Designing a minibinder for a Nitrospirota LysM domain-containing protein

Target sequence: MGTGGIYHTIQQGETTSSLAQKYGLFWETIWDHPENEQLRNLRKNHNVLFPGDKIFIPAVRIREESVITDKKHRFQRKGIPEKLNMQFLDLYGDPFANAPYTLIVDGKVSNGALDDQGWLRAPISPNAQQARIEIGESGELWALDLDVGHLDPVTELTGIQARLRNMGHYNGPVDGKDGEGLSRAIRSFRSIHGLEINSDINEAFRNKLSEVYKT

Starting binder: GLAFLVVKIEDDDGEVALFMLPVRLKGSNNYQDAVPPLFNPTEEQQEEALEAGRQFKADWDASQ

The two are predicted to dock like this:
């Protein structure tokens, strides 16, 4: 499991809901996670757990990360990105106007300021894969890490890995290489979406993956 | 205390994703899914999400 999460041993009085509150997650994010399938089958109710039960709690990314739910909310496009368009607001919808920023795209550093309405609009390399944005003034610093790269088609292992990673099934690198991590992720995806549970990459799998990920 | 950063991302096709990211002002903390992200939200949906974020922050701050 590496940095993808931890297994927690249930103590007296703990529930999936109390653990979710403690870790800052929705309880569905824990309970419905593929690693907890056996526990779900054993206990039927997310709040009826016995001491000694093992429950997997997914990792939350350190620093600011893309928010991840069962649907996965990383913003990746099918096309080659030509520019980065991002607006930064507070909870009242007020822009962080003219705030200075540092943009780091695949290691290349540039600096600028948000516009009057809080927008960052920057051209980026067609090959850009990762972006980090640091917004700061007056002693405050916010940092965001984004996957901005091209999303390969489901006919490529990289396209499969990226989609499975964005949906929380796959924790390994998007490198086009097969392995146990990818096989496990495929079985996990197949299990949740009603396909035969195996690690085969076939048309049924690809079609379901495209349907569920909506690309 | 807990702070929120609201980020709207627009692609070349005009598709919009709105994220509400809880952050701490000193050091890192583990937060996830305080308010679900929105895709192509209407103004009403955006306002409802902002209010949910404000409520979550108020509840969190009171619990500290």
């Amino acid at each position: 499991m590496g940095t993808g999460g931890i297994y927690h041993t249930i103590q007296q009085g703990e529930t999936t809901s109390s653990l979710a509150q403690k870790y800052g997650l929705f309880w569905e994010t824990i309970w419905d996670h593929p690693e907890n399938e056996q526990l779900r089958n054993l206990r039927k109710n997310h709040n009826v757990l016995f001491p000694g039960d093992k429950i997997f709690i997914p990792a939350v990314r350190i620093r600011e990360e893309s928010v991840i739910t069962d649907k996965k909310h990383r913003f990746q496009r099918k096309g080659i990105p030509e520019k980065l368009n991002m607006q930064f607001l507070d909870l009242y919808g007020d822009p962080f106007a003219n705030a200075p920023y540092t943009l780091i795209v695949d290691g290349k550093v540039s600096n600028g300021a948000l516009d009057d309405q809080g927008w960052l609009r920057a051209p980026i390399s067609p090959n850009a894969q990762q972006a980090r944005i640091e917004i700061g003034e007056s002693g405050e610093l916010w940092a965001l890490d984004l996957d901005v790269g091209h999303l390969d088609p489901v006919t490529e292992l990289t396209g499969i890995q990226a989609r499975l990673r964005n949906m929380g099934h796959y924790n390994g690198p998007v490198d086009g290489k097969d392995g146990e991590g990818l096989s496990r992720a495929i079985r996990s995806f197949r299990s949740i979406h009603g396909l035969e549970i195996n690690s085969d990459i076939n048309e049924a799998f690809r079609n379901k993956l495209s349907e569920v990920y909506k690309t | 205390g807990l702070a929120f950063l609201v980020v709207k991302i627009e692609d070349d096709d005009g598709e919009v994703a709105l994220f509400m990211l809880p952050v701490r002002l000193k050091g890192s903390n583990n937060y996830q899914d305080a308010v679900p992200p929105l895709f192509n939200p209407t103004e009403e949906q955006q306002e409802e999400a902002l209010e949910a974020g404000r409520q979550f922050k108020a509840d969190w701050d009171a619990s500290q």

All structures and binding outcomes here are computed predictions, not experimental measurements.

1. What do K8R, D12E, F39P and L50R do to the starting binder, our first baseline? In its first strand, K8 forms a backbone hydrogen bond with target Q87. Loop residue D12 lies near the like-charged target E82, F39 has no steady contact, and helix residue L50 rests on target L91. Predicted binding is much weaker, so the baseline stays. No reliable pose emerges, leaving the cause unclear, though L50R may put a charge where a nonpolar contact is favored.

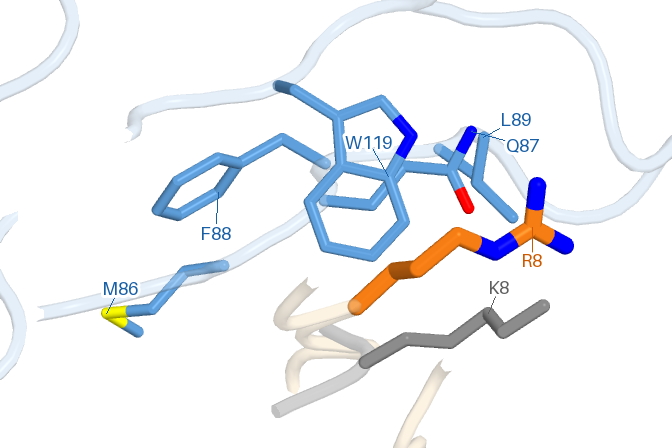
K8R near target Q87, F88 and L89, with the old side chain gray, the new one orange and target residues blue, as in all close-ups. Dashes in these pictures mark polar contacts in a single prediction; a bond that most other predictions lack is treated as absent in the text.

2. How does the baseline respond to F19Q and G53A? F19, in the second strand, lies against target H73, and helix residue G53 grazes target L91. The design underperforms in silico and is dropped. Its pose is too uncertain to interpret, so neither the lost ring nor the added methyl group can be singled out.

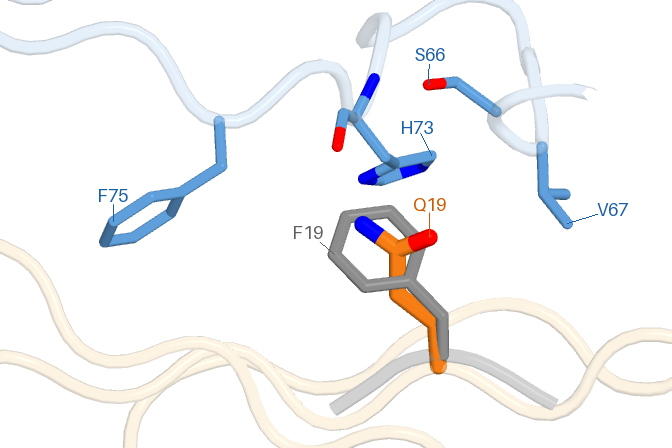
F19Q near target V67, H73 and F75.

3. What follows from V35L in a loop and Q55R in the helix? Neither old residue has a steady target contact. The predicted effect is strongly positive, and this becomes the baseline. The new side chains also lack steady contacts, but the pose shifts: binder A3 and V23 meet target F26, and binder G1 makes a backbone hydrogen bond to target D32. The benefit may be indirect, arising from the binder's shape or seating.

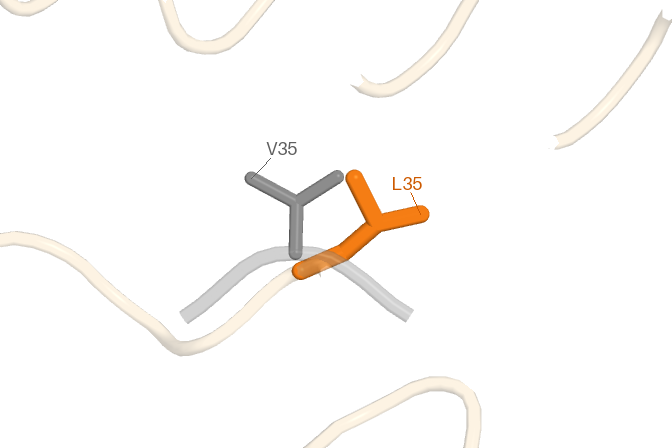
V35L, with no target residue close enough to be drawn.

4. What happens with P22F alone? P22 sits in the second strand without a steady target contact. Predicted binding is stronger, and the replacement is carried forward. F22 settles against target H73, W142 and L144. As the pose shifts, binder K8, M20 and L21 gain contacts with target L89, H73 and L91, respectively, while the recent G1 and A3 contacts disappear. Phenylalanine probably helps by covering a largely nonpolar patch, and it also supplies the backbone NH that proline lacks.

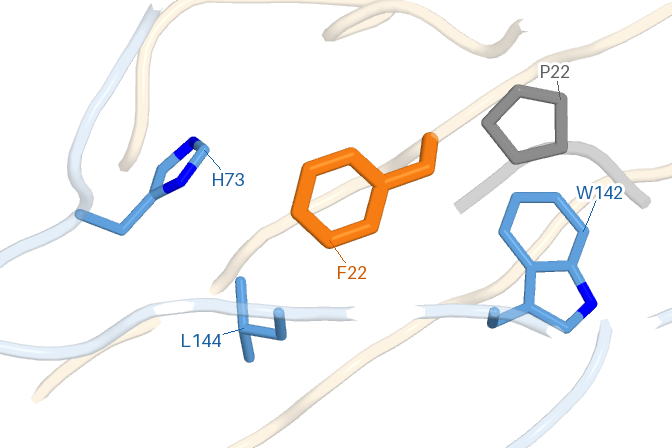
P22F with target H73, W142 and L144.

5. How do D12E, L18M, Y31H and D33L fare together? D12 has no steady contact, and strand residue L18 only brushes target R74 and F75. In a loop, Y31 touches target I68, W142 and A143 and hydrogen-bonds to the A143 backbone, while D33 forms a salt bridge with target K71 and a hydrogen bond with H73. The design outperforms the baseline in silico and replaces it. M18 lies against target H73, R74 and F75, L33 trades the polar links for packing on H73, and H31 keeps the W142 and A143 interactions. E12 only grazes target K78. Fuller packing around H73 may explain the gain, but no replacement is isolated.

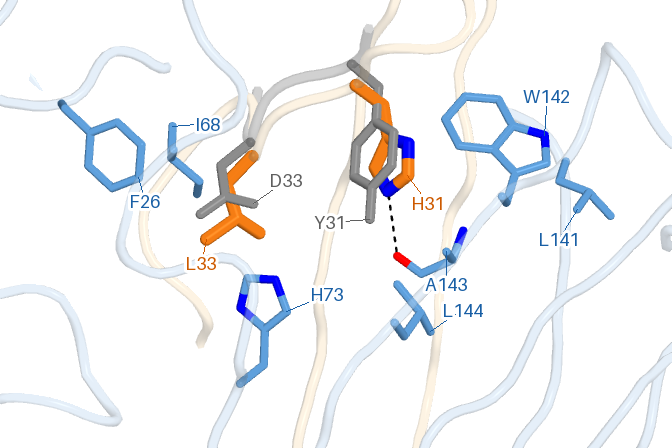
Y31H and D33L with target residues including I68, H73, W142 and A143.

6. What comes of F4D, L25W, F39M and R54I? Strand residues F4 and L25 touch target L91 and target I62 and R63, respectively. F39 now rests on target N166, M167 and Y213, and helix residue R54 contacts target L91 and Y92, hydrogen-bonding to the L91 backbone. The predicted effect is strongly negative, and the baseline stands. The pose shifts, W25 and M39 find no steady contact, and I54 keeps only the packing on L91. D4 places a charge against that same leucine, a plausible but unproven cause.

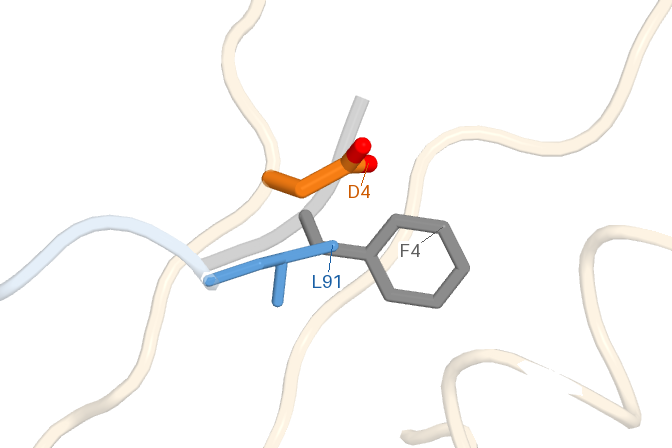
F4D beside target L91.

7. Where do V6L, F22L, L25I and R54L lead? V6 packs against target L89 and pairs with its backbone, while F22, L25 and R54 hold the contacts described above. Predicted binding is about the same, so the baseline is kept. L6 preserves both interactions, L22 keeps target W142 and L144 but loses H73, and I25 touches target I62 and E64. L54 stays on target L91 and Y92 without the hydrogen bond. Nonpolar packing appears sufficient at these positions in this combination.

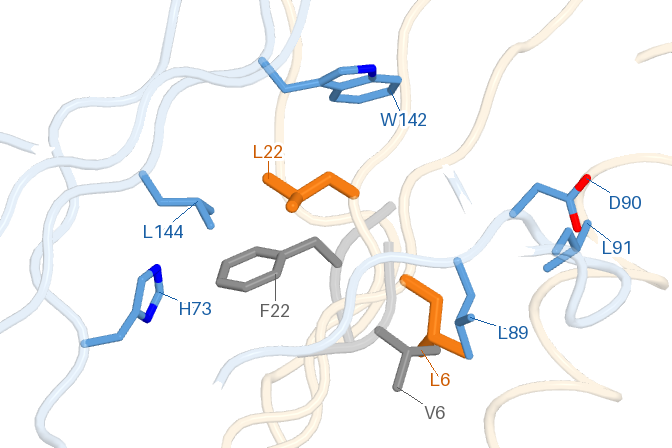
V6L and F22L with target residues including H73, L89, W142 and L144.

8. What is the effect of F56M? This helix phenylalanine makes only glancing contact with target L25 and I62. The predicted effect is neutral, and F56 stays. M56 has no steady contact, suggesting that the ring contributes little to the interface.

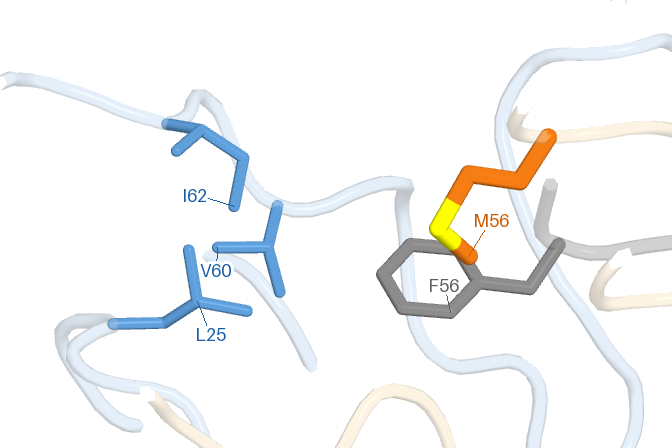
F56M near target L25, V60 and I62.

9. What do N29S and S63Y bring? Loop residue N29 skims target G139, and S63, at the end of the helix, has no steady contact. The design performs like the baseline in silico and is not adopted. S29 loses the light touch, while Y63 reaches target G4. A contact with this probably flexible end of the target may be worth little.

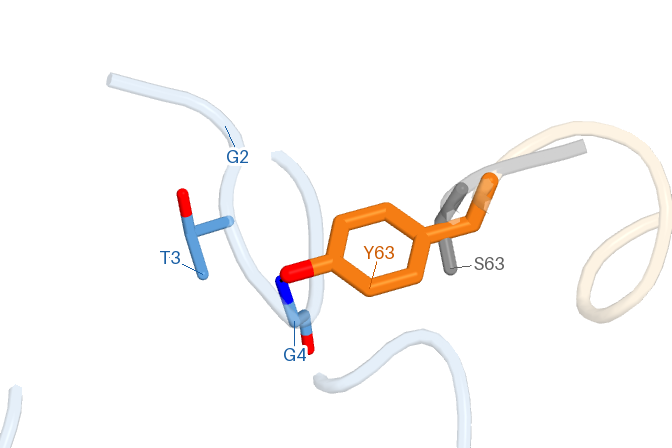
S63Y near target G2, T3 and G4.

10. How does L2I compare? L2, early in the first strand, lies just within reach of target I62. Predicted binding is essentially unchanged, and the baseline holds. I2 makes the same marginal contact, so moving the side chain's branch point seems unimportant here.

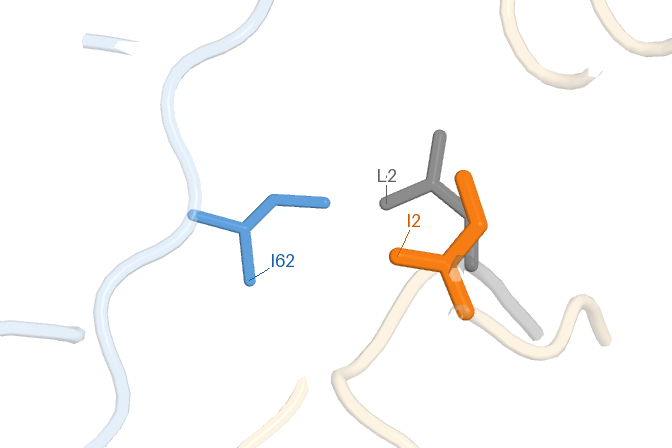
L2I near target I62.

11. What results from L5M, L33E, P36V and W60Y? Strand residue L5 nestles against target F88, F96 and W142. Loop residues L33 and P36 touch target H73 and F26, respectively, and helix residue W60 grazes target R61. Predicted binding is weaker, so the design is set aside. In a shifted pose, M5 keeps its partners, V36 touches target L25 and F26, and Y60 reaches target T3, G5 and I6. E33 leaves H73 for target R61, while binder M18 loses target R74 and binder L25 loses target I62. These losses may outweigh the additions, though no single replacement can be blamed.

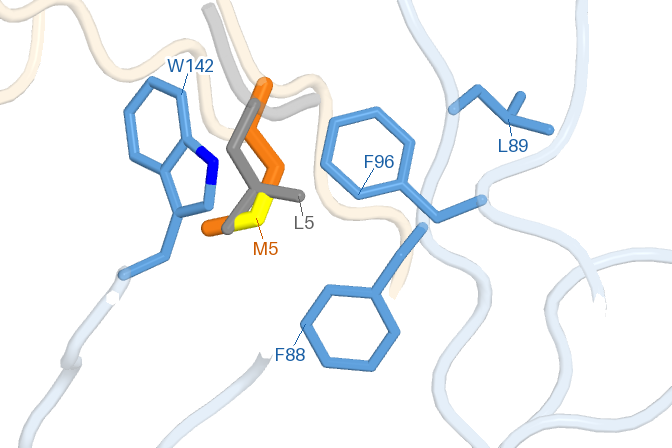
L5M with target F88, L89, F96 and W142.

12. How does the binder take L25P, A34L, F39D and W60Y? L25 sits on target I62 and R63, and F39 on target N166, M167 and Y213. Loop residue A34 and helix residue W60 brush target G24 and R61, respectively. The predicted effect is negligible, and nothing is carried forward. P25 and Y60 touch target I62, D39 meets target K214, and L34 has no steady contact. The packing of F39 appears dispensable despite its extent.

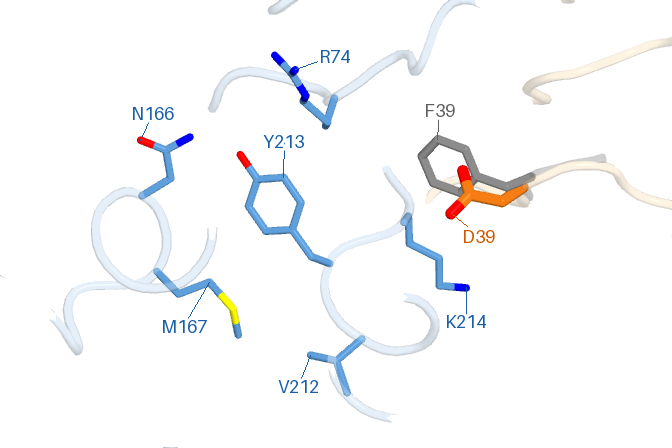
F39D with target residues including N166, M167, Y213 and K214.

13. What if E12D and M18L restore starting residues, alongside A34L and F39N? E12 grazes target K78, M18 lies across target H73, R74 and F75, and A34 and F39 sit as before. The design ties in silico, leaving the baseline in place. D12 still grazes K78, L18 and N39 make only light contacts around target R74, and L34 makes no steady one. This hints that the gain in design 5 owes more to positions 31 and 33 than to 12 and 18.

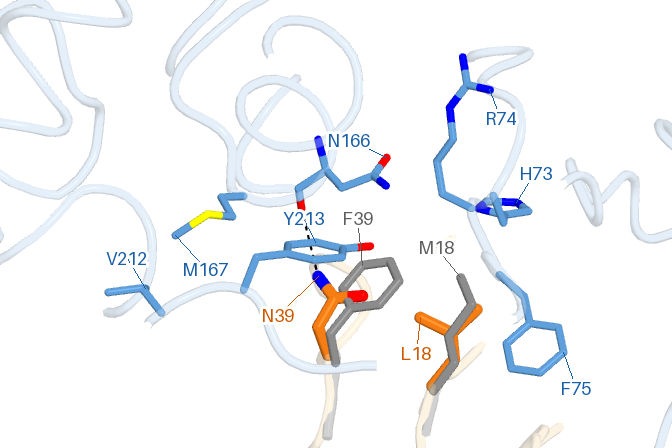
M18L and F39N with target residues including H73, R74, F75 and Y213.

14. What does F39L do by itself? The old ring rests on target N166, M167 and Y213. Predicted binding stays level, and F39 is retained. L39 keeps M167 and Y213, while binder M18 loses target R74. Tested alone, the replacement suggests that this loop position does not need an aromatic residue.

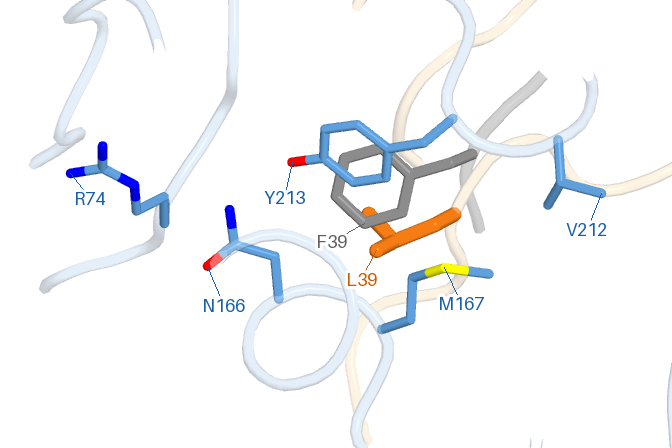
F39L with target residues including N166, M167 and Y213.

15. What happens when F22P, H31Y, L33D and R55Q bring back other starting residues? F22 touches target H73, W142 and L144, H31 engages target W142 and A143, L33 lies on target H73, and R55 has no steady contact. The design underperforms in silico and is discarded. The pose shifts, P22 merely grazes target T69, Y31 brushes H73, and D33 and Q55 have no steady partners. Binder E10 gains a salt bridge with target R121, apparently too little to offset the lost packing. This agrees with design 4, although the reversals act together.

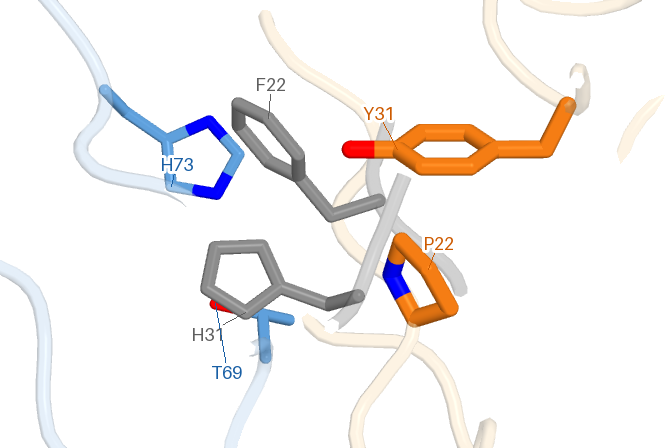
H31Y and F22P near target T69 and H73.

16. How do A3E, A34L, F39D and W60Y play out? A3, in the first strand, touches target W142. A34 and W60 skim target G24 and R61, and F39 occupies its patch by target Y213. The predicted effect is roughly nil, so the baseline remains. E3 still meets W142, but the other new residues lack steady contacts. The pose shifts, and binder V7, R24 and K57 lose packing on target L144, E140 and L91, respectively. The contacts do not explain why this costs so little.

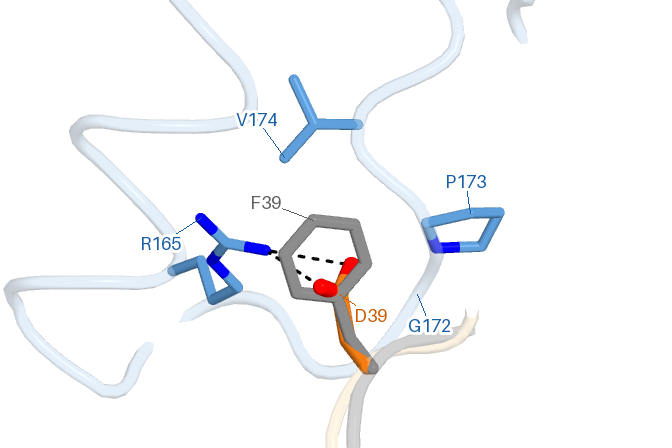
F39D with target R165, G172, P173 and V174.

17. What does V6K do alone? V6 pairs with the backbone of target L89 and packs against that residue. Predicted binding is far weaker, and V6 stays. K6 keeps both interactions, but the pose shifts, and binder V7, K8 and A17 lose packing on target L144, L89 and F75, respectively. Since leucine is tolerated in design 7, the likely problem is a long, charged side chain on a nonpolar surface, unsettling the strand.

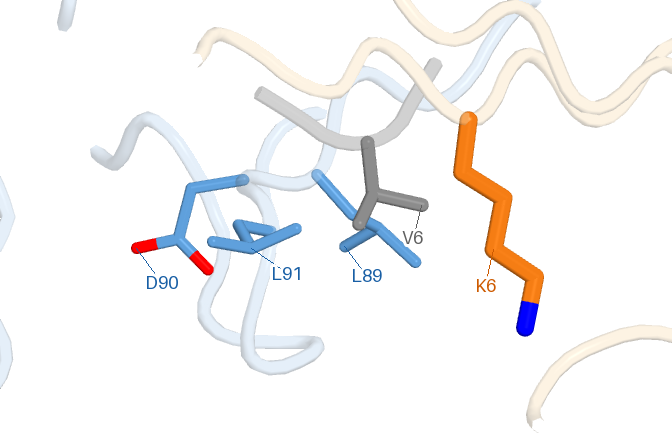
V6K with target L89, D90 and L91.

18. What is the result of F4W? F4, in the first strand, rests against target L91. The design matches the baseline in silico and is not taken up. W4 keeps that contact, and binder E10 gains a salt bridge with target R121 without evident benefit. Either aromatic side chain seems adequate to cover the leucine.

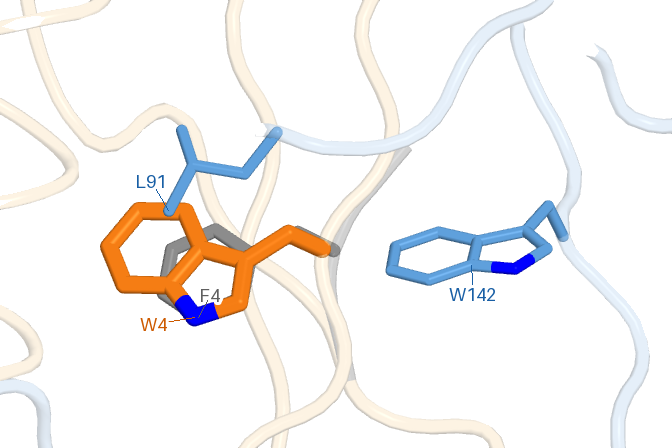
F4W near target L91 and W142.

The best overall is design 5, which carries D12E, L18M, P22F, Y31H, D33L, V35L and Q55R. Its predicted binding is much stronger than the starting binder's, and its interface is modelled with confidence.

Final binder: GLAFLVVKIEDEDGEVAMFMLFVRLKGSNNHQLALPPLFNPTEEQQEEALEAGRRFKADWDASQ

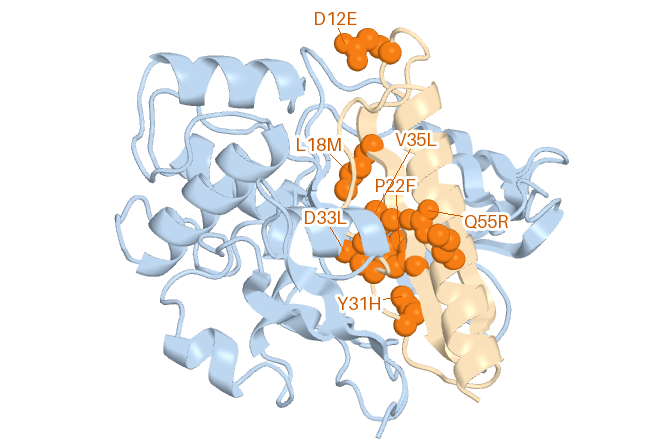
The whole final complex, with the target pale blue, the binder pale orange and side chains that differ from the start as orange spheres.

The predictions favor a binder that lays a strand along the target's own, with binder positions 6, 8 and 10 making backbone hydrogen bonds to target L89, Q87 and N85. Nonpolar side chains line this pairing: binder L5, V7 and I9 together cover target F75, M86, F88, F96, W142, L144 and L146, although 7 and 9 are never varied. Position 6 suits valine or leucine, and position 4 suits an aromatic ring against target L91.

The predictions also favor phenylalanine, or apparently leucine, at binder position 22 against target W142 and L144. H31 by target A143 and L33 on target H73 are supported only in combination, as are L35 and R55, which make no steady contact. Binder positions 2, 39, 56 and 63 look permissive, and extra peripheral contacts bring no clear predicted gain. The clearest choices to avoid are lysine at 6 and proline at 22, with weaker evidence against acidic residues at 4 and 33.